The target was ribosome hibernation promoting factor from Bacteroidota.

Target sequence: MNVKLNVRSVNFDADRKLINFIQERLNKLTHFFDRIIEADVYLKVDNNHEIENKTVEIRLMIPGNDLFAKKTAKNFEAATDEVTEALRRQAKKRKEKVWGVQ

Starting antibody Fv, numbered sequentially along each chain (H: heavy, L: light; target residues have no prefix): VH: EVQLVESGGGLVKPGGSLRLSCAASGFTFGGAQMHWVRQTPEKRLEWVATITSLEDDTYFPDSVKGRFTISRDNAKNSLYLQMNSLRAEDTAVYYCARLINTYNTNYYNQMGVWGQGTTVTVSS VL: DIVMTQTPLSLSVTPGQPASISCKSSQRLLDPLGNTVLNWYLQKPGQSPQLLIYYASNRYSGVPDRFSGSGSGTDFTLKISRVEAEDVGVYYCMQTLEEPLTFGGGTKVEIK

Structure prediction before any mutation:
């Protein structure tokens, strides 16, 4: 099942392969959240001459609250993997808080 | 002001080669997915080539695949089309263009601009 | 390949009257994000094509509000509510869903 995406790229034209990669990774988050309403994806290239200048920012909308992660890497795919892992860890912490080590 | 200016058109015999150039200004060229589109004497518009912004992947229709090469020089804000093994059916006005990006639901970077064109005539 | 079919091939319109141009695609033009990736261009005499409408219904910057686009799936319409002399030219629809990118055959609009 596809997570509903809203994608914005700043100062560059995102390619089909990149958007499909992001979609695939976000779809895997449905294993860790009961329901994902949608995801806002923000893609940015910084012109600061750093090797790691590709930023992915994702706001994940779930019932009750939004979750957020932002990562910078040398390519968007690596940054996306880092963001989705951060969101997955947030899901794990939420489940551990609710269900606890009791 | 956004501008695209093509050059390098001319008369060439079948089997010959030409290199077209496109000078870009008024936008961040290195971030743009760029295209070549041609208009035949019959006024049909035909897509000819695409080069992506970040990975420089290229795409071509079967009619020109293997004969045409698209490239860019982001330091010079320039797009190129190398045309080899030219045929009479390649006769057209060639435009460089930035087209609406398909996989972006936010319209912040949407730009639809074409150059003024350069004429290529392939004739004996 | 996605075939784009425009009708009519030409129109003669009295100034101030409406005009309507049809574009039909051989398959649906819906991308995975829910966008209808159909664009409309006008090529005025002696000029290059200029963008009028993107994503079926969004007017491009600087385009007068007498131009409107509608449609979904495979059937699309460009309407001009009151044709002016500056609207003369050839109108093209274009799909950017998949390669090869393809255009309609064009509709010539003239003032009679």
């Amino acid at each position: 099942m596809n997570v509903k995406l809203n994608v914005r790229s700043v100062n560059f034209d995102a390619d089909r392969k990149l958007i499909n990669f992001i979609q695939e990774r976000l779809n895997k988050l449905t294993h860790f959240f009961d329901r994902i309403i949608e995801a806002d994806v923000y893609l940015k290239v910084d012109n600061n001459h750093e090797i790691e200048n590709k930023t992915v920012e994702i706001r994940l909308m779930i019932p009750g609250n939004d979750l957020f992660a932002k990562k910078t890497a040398k390519n968007f795919e690596a940054a996306t993997d880092e963001v989705t892992e951060a969101l997955r860890r947030q899901a794990k912490k939420r489940k551990e808080k609710v269900w606890g080590v009791q | 002001e956004v501008q695209l200016v093509e050059s390098g058109g001319g008369l060439v015999k079948p089997g010959g080669s030409l290199r077209l150039s496109c000078a870009a200004s008024g936008f961040t060229f290195g971030g743009a997915q760029m295209h070549w589109v041609r208009q035949t004497p019959e006024k049909r518009l035909e897509w000819v080539a695409t080069i992506t912004s970040l990975e420089d992947d290229t795409y071509f229709p079967d009619s020109v695949k293997g004969r045409f090469t698209i490239s860019r020089d982001n330091a010079k804000n320039s797009l190129y089309l190398q045309m080899n093994s030219l045929r009479a059916e390649d006769t057209a006005v060639y435009y460089c263009a930035r087209l609406i990006n398909t996989y972006n639901t936010n319209y912040y970077n949407q730009m639809g601009v074409w150059g003024q064109g350069t004429t290529v005539t392939v004739s004996s | 390949d996605i075939v784009m079919t425009q009708t009519p091939l030409s129109l003669s319109v009295t100034p101030g009257q409406p005009a309507s141009i049809s574009c039909k695609s051989s398959q649906r033009l819906l991308d995975p994000l829910g966008n209808t990736v159909l664009n409309w261009y006008l090529q005025k005499p002696g000029q290059s094509p200029q963008l009028l409408i993107y994503y079926a219904s969004n007017r491009y910057s600087g385009v007068p509000d007498r131009f409107s686009g509608s449609g979904s799936g495979t059937d699309f319409t460009l309407k001009i509510s009151r044709v002016e002399a500056e609207d003369v030219g050839v109108y093209y629809c274009m799909q950017t869903l998949e390669e090869p990118l393809t255009f309609g055959g064009g509709t010539k609009v003239e003032i009679k």

All structures and changes in binding were computed, not measured.

## Trial 1: H:A32, H:D57, H:N101, L:L33

The mutations were H:A32->G, H:D57->R, H:N101->H and L:L33->F. H:A32 grazed D13, H:D57 paired with K17 near D15, H:N101 lay against D13 and hydrogen-bonded to the A14 backbone, and L:L33 rested on L5, V7 and I19. Carrying all four, the binder was predicted to bind far worse than the starting design, which remained the incumbent. No reliable pose emerged to show why.

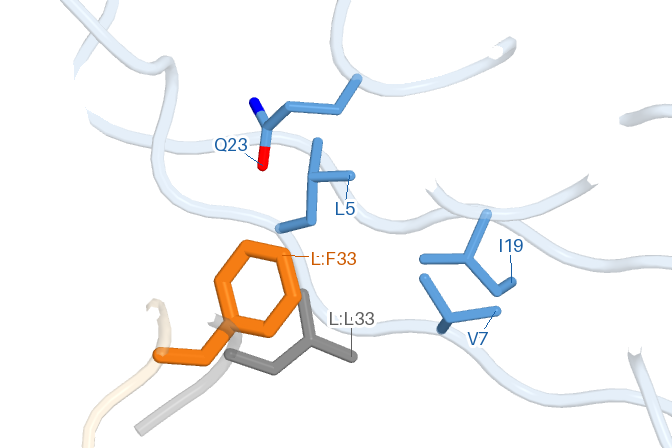
L:L33->F overlaid on the earlier pose, with the old side chain gray, the new one orange and target residues L5, V7, I19 and Q23 blue. Dashes in these pictures mark polar contacts in a single prediction; a bond that most other predictions lack is treated as absent in the text.

## Trial 2: H:Y103

H:Y103->F removed the hydroxyl from a CDR-H3 ring lying against R16 and I19. According to the model, this likely had little effect on binding, and it was not kept. Phenylalanine made both contacts, although H:N104 lost its hydrogen bond to S9. The hydroxyl seemed dispensable.

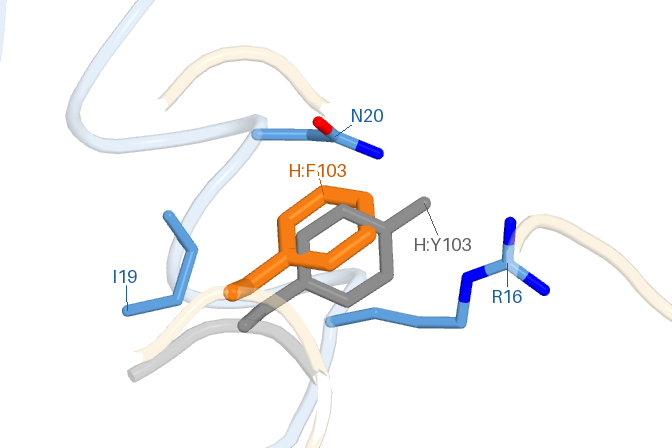
H:Y103->F beside R16, I19 and N20.

## Trial 3: L:E99

L:E99->K reversed the charge of a CDR-L3 residue salt-bridged to R16. As for predicted binding, the variant roughly matched the incumbent, which stayed. Lysine found no stable partner, so the bridge probably contributed little, as is common where water competes for surface charges.

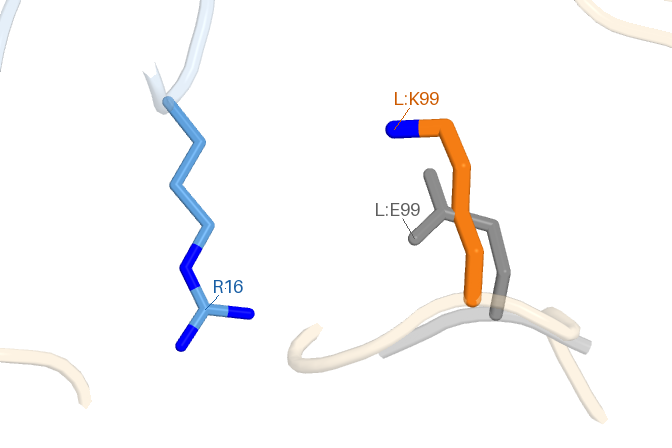
L:E99->K near R16.

## Trial 4: H:Y59

H:Y59->D replaced a CDR-H2 ring that only brushed D15 and K17. The computed change in binding was a large decrease, and tyrosine stayed. The variant could not be placed with confidence. Another carboxylate near D15 and H:D57 may have been repelled, or the ring may have supported the loop.

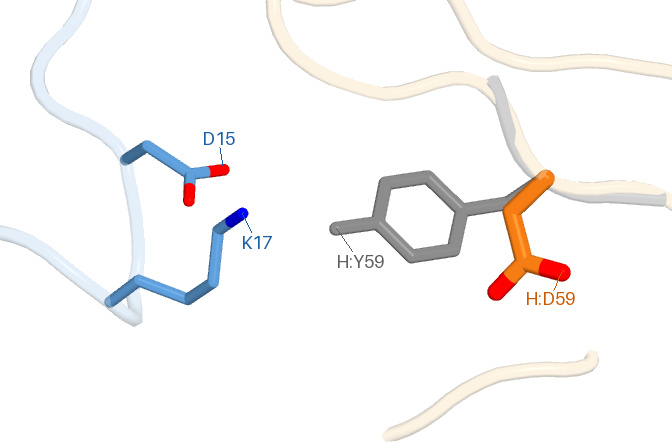
H:Y59->D overlaid on the earlier pose, with D15 and K17.

## Trial 5: H:A32, H:D57, H:Y103, H:Y108

This trial combined H:A32->S, H:D57->Y, H:Y103->Q and H:Y108->I. H:D57 paired with K17 and H:Y103 covered R16 and I19, while H:A32 and H:Y108 skimmed D13 and R8, respectively. The set probably left binding far weaker, by the prediction, and was dropped. Losing a salt bridge and aromatic packing together was a plausible cause, but no dependable pose supported that reading.

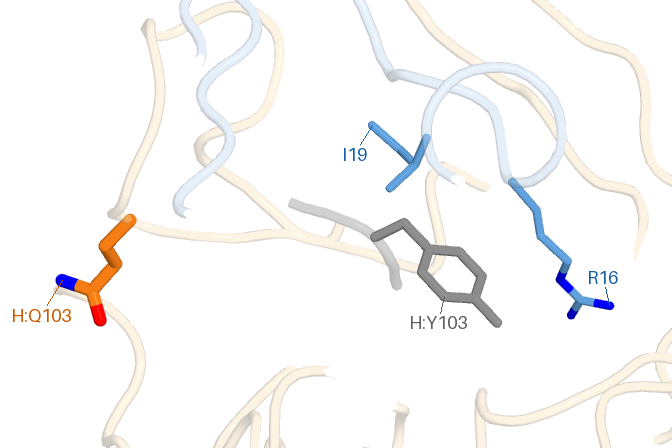
H:Y103->Q overlaid on the earlier pose, with R16 and I19.

## Trial 6: L:P32

L:P32->I changed a CDR-L1 proline that had no lasting contact with the target. Following this mutation, the binder was predicted to bind much more strongly and became the incumbent.

Isoleucine reached Q23 on the target's helix, and CDR-H3 rearranged its contacts. H:Y103 left R16 for A14 and paired backbones with S9, H:N104 exchanged its S9 hydrogen bond for packing against N11, and H:T105 lost its backbone pairing with V7. The gain may have come from burying more surface against the helix, from releasing proline's backbone constraint, or both.

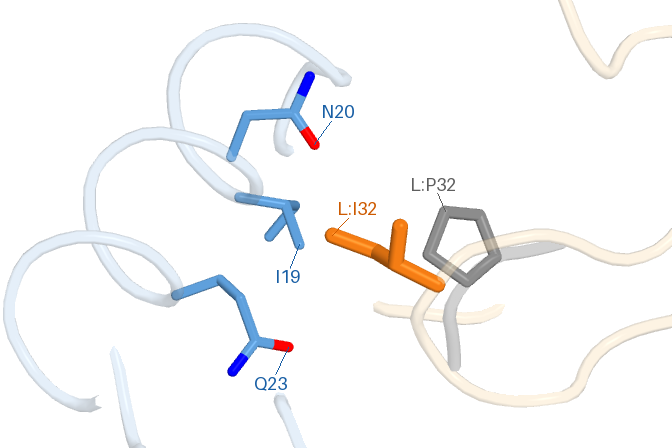
L:P32->I beside I19, N20 and Q23.

## Trial 7: H:T102

H:T102->S removed a methyl group from a residue that scarcely reached R8. With serine there, the binder bound worse than the incumbent in the model and was set aside. Serine made no persistent contact. H:N101 let go of D13 and A14, and H:Y103 of the S9 backbone, although H:Y103 regained R16 and H:T105 added contacts with V7 and S9. Threonine's branch may have helped shape this version of the loop.

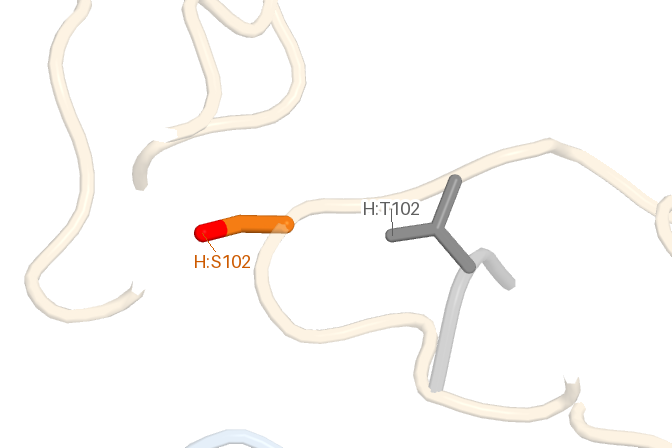
H:T102->S, with the old binder overlaid on the new pose.

## Trial 8: H:Q33, H:T52, L:L33

Next came H:Q33->M, H:T52->W and L:L33->T. H:Q33 held D13 by packing and a backbone hydrogen bond, H:T52 touched D15, and L:L33 met L5 and I19. The model indicated that the trio likely diminished binding greatly, and it was discarded.

Methionine kept D13 and added D15, while tryptophan lay against D15 and L18 and bonded to the D13 backbone. Threonine hardly reached the hydrophobic patch, and H:T105 lost a hydrogen bond to the S9 backbone. These mixed changes did not explain so large a loss.

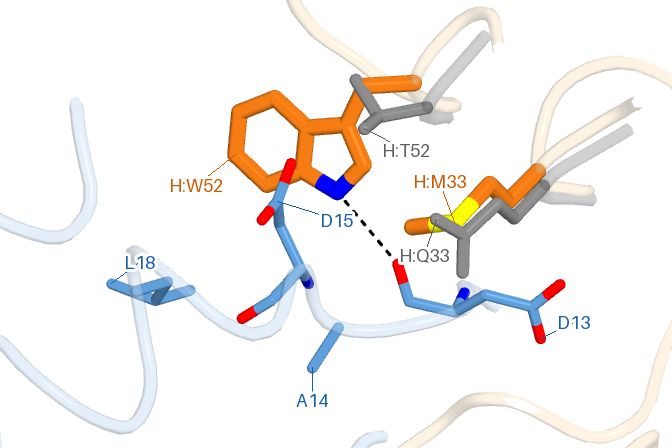
H:Q33->M and H:T52->W around D13, A14, D15 and L18.

## Trial 9: H:Q33, H:S53, H:Q110, L:E99

The mutations were H:Q33->Y, H:S53->H, H:Q110->H and L:E99->W. H:Q33 and H:S53 hydrogen-bonded with D13, H:Q110 grazed it, and L:E99 paired with R16. For this combination, predicted binding was far looser, so the incumbent stood. No trustworthy pose resulted; three new rings around D13 may have crowded it.

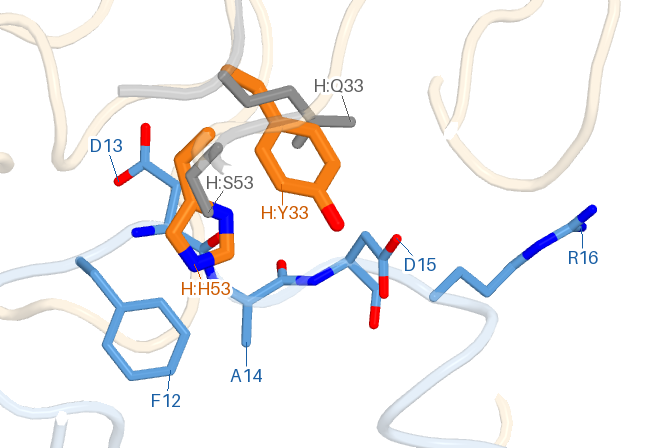
H:Q33->Y and H:S53->H overlaid on the earlier pose, with F12 through R16.

## Trial 10: H:T28, H:Q33, H:T105, L:D31

This trial joined H:T28->N, H:Q33->I, H:T105->I and L:D31->N. H:T28 and L:D31 had no steady partners, H:Q33 held D13, and H:T105 touched V10 and bonded to the S9 and N11 backbones. The predicted change in binding was an increase, and all four were carried forward.

H:N28 bonded to the N11 backbone, while L:N31 remained uninvolved. H:I33 added D15 and kept the D13 hydrogen bond, which needed only its main chain. H:I105 lay against N6 and R8 and paired backbones with V7, as suits a strand-favoring residue. Nearby, H:Y103 traded its S9 bond for D15 and R16, and H:N104 moved from N11 and F12 toward R8. No single mutation could be credited.

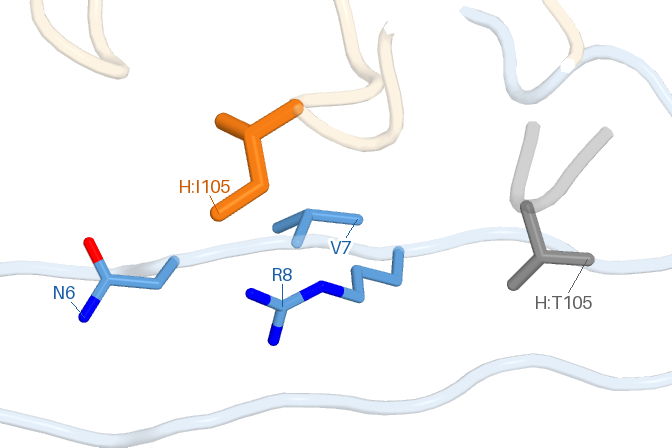
H:T105->I beside N6, V7 and R8, with the old binder overlaid on the new pose.

## Trial 11: H:N104

H:N104->I replaced an amide that nestled against R8 and S9 and hydrogen-bonded to both the backbone and side chain of S9. In the model, this probably left the binder holding less tightly, and asparagine stayed. Isoleucine touched only V7, and H:Y103 lost A14, although H:N106 picked up the S9 backbone. Nonpolar packing apparently could not replace the amide's bonds.

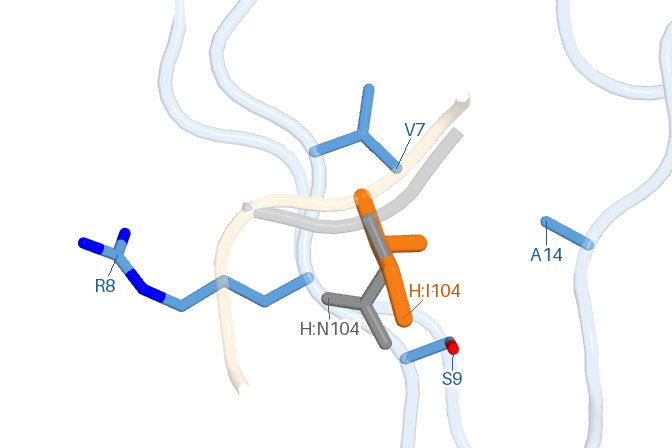
H:N104->I among V7, R8, S9 and A14.

## Trial 12: H:D57, H:Y59, L:L33

H:D57->P, H:Y59->W and L:L33->I came together. H:D57 formed a salt bridge with K17, H:Y59 brushed that lysine, and L:L33 spanned L5, V7 and I19. After these mutations, computed binding was weaker, and none was kept. Proline rested against K17, tryptophan against D15, and isoleucine against V7 alone. The lost charge pair or proline's rigidity might have contributed, but neither was isolated.

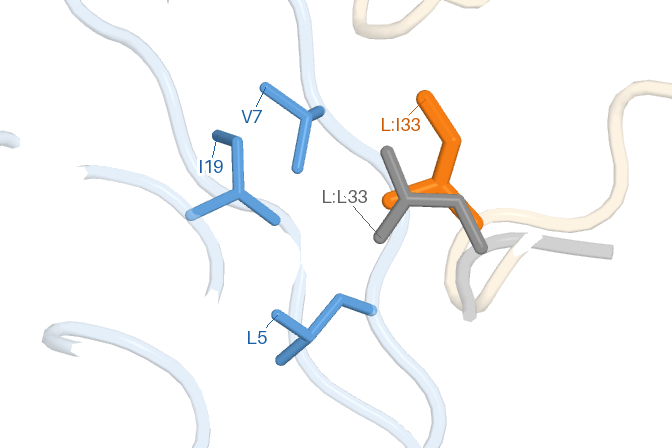
L:L33->I facing L5, V7 and I19.

## Trial 13: H:T102, H:N109, L:L101

H:T102->S, H:N109->E and L:L101->Y changed three residues without stable target contacts. Carrying them, the binder was predicted to bind better and became the incumbent.

Of the three, only H:E109 engaged the target, lying against V10 and hydrogen-bonding to the N11 backbone; H:N106 also gained a bond to the S9 backbone. Glutamate's longer reach was a likely, though unproven, explanation. H:T102->S, unfavorable alone earlier, was either outweighed or tolerated in the altered loop.

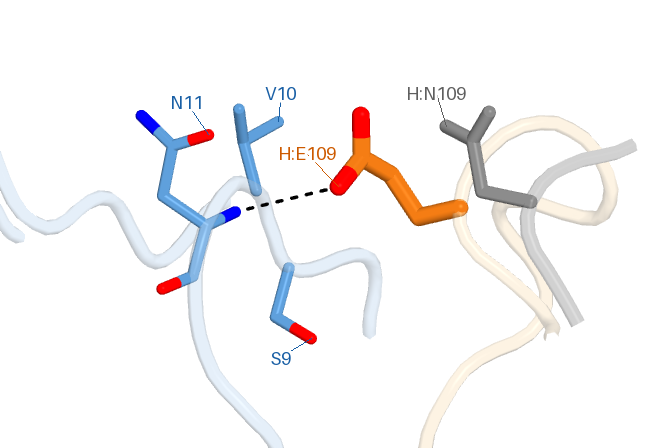
H:N109->E beside S9, V10 and N11.

## Trial 14: L:L33

L:L33->V shortened the side chain covering L5, V7 and I19. Going by the model, it likely left binding about the same, and leucine was retained. Valine only skimmed those residues, and H:N106 lost its S9 bond. Close packing here therefore seemed unnecessary, which cautioned against blaming this position for the earlier combined losses.

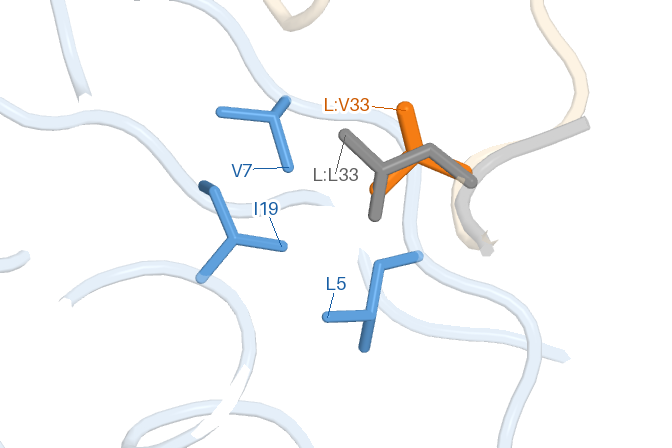
L:L33->V facing L5, V7 and I19.

## Trial 15: H:N28, H:I105, H:E109, L:N35

The reversions H:N28->T and H:I105->T accompanied H:E109->D and L:N35->Y. H:N28 and H:E109 bonded to the N11 backbone, H:E109 also touched V10, H:I105 ran along N6 to R8, and L:N35 had no regular partner. With this set, modelled binding was looser, and the incumbent stayed.

H:T28 only grazed N11, and L:Y35 did the same at V7. H:T105 still paired with V7 but lost the flanking packing, while H:D109 left V10 and N11 for a salt bridge with R8. Contacts with S9 and L18 also thinned. The new bridge apparently did not offset these losses.

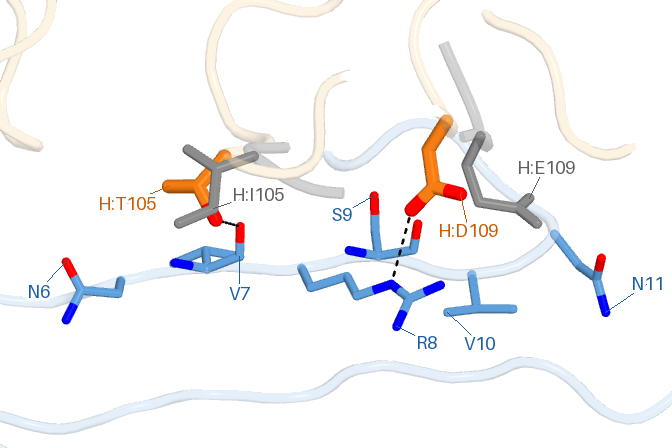
H:I105->T and H:E109->D along N6 through N11.

## The resulting design

The best design came from trial 13 and was predicted to bind far better than the start, with a confidently modelled interface. It carried H:T28->N, H:Q33->I, H:T102->S, H:T105->I, H:N109->E, L:D31->N, L:P32->I and L:L101->Y.

Final sequence: VH: EVQLVESGGGLVKPGGSLRLSCAASGFNFGGAIMHWVRQTPEKRLEWVATITSLEDDTYFPDSVKGRFTISRDNAKNSLYLQMNSLRAEDTAVYYCARLINSYNINYYEQMGVWGQGTTVTVSS VL: DIVMTQTPLSLSVTPGQPASISCKSSQRLLNILGNTVLNWYLQKPGQSPQLLIYYASNRYSGVPDRFSGSGSGTDFTLKISRVEAEDVGVYYCMQTLEEPYTFGGGTKVEIK

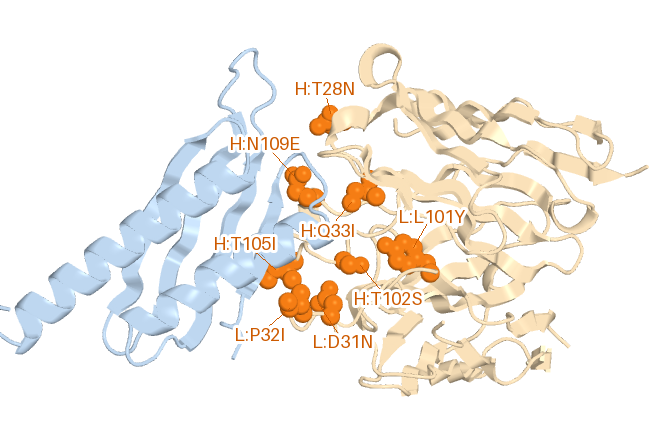
The final complex, with the target pale blue, the binder pale orange and the mutated side chains as orange spheres.

## What the target wanted

The predictions favored a binder that followed the target's strand and loop from N6 to D15 and reached its helix. D13 was held by the H:G31 and H:I33 backbones, H:S53, H:N101 and the positive H:R98. Nearby, hydrophobic H:L54 met F12, L18 and F76, and acidic H:E55 and H:D57 faced K17.

The clearest predicted gain was isoleucine at L:32, against Q23. The models also preferred a hydrogen-bonding amide at H:104 and accepted either aromatic ring tried at H:103. Isoleucines at H:33 and H:105, asparagine at H:28 and glutamate at H:109 were supported only in combinations. The charge at L:99 and snug packing at L:33 seemed to matter little.

The predictions argued against aspartate at H:59 and isoleucine at H:104 and, less conclusively, against bulky rings around D13 or removing the acid at H:57.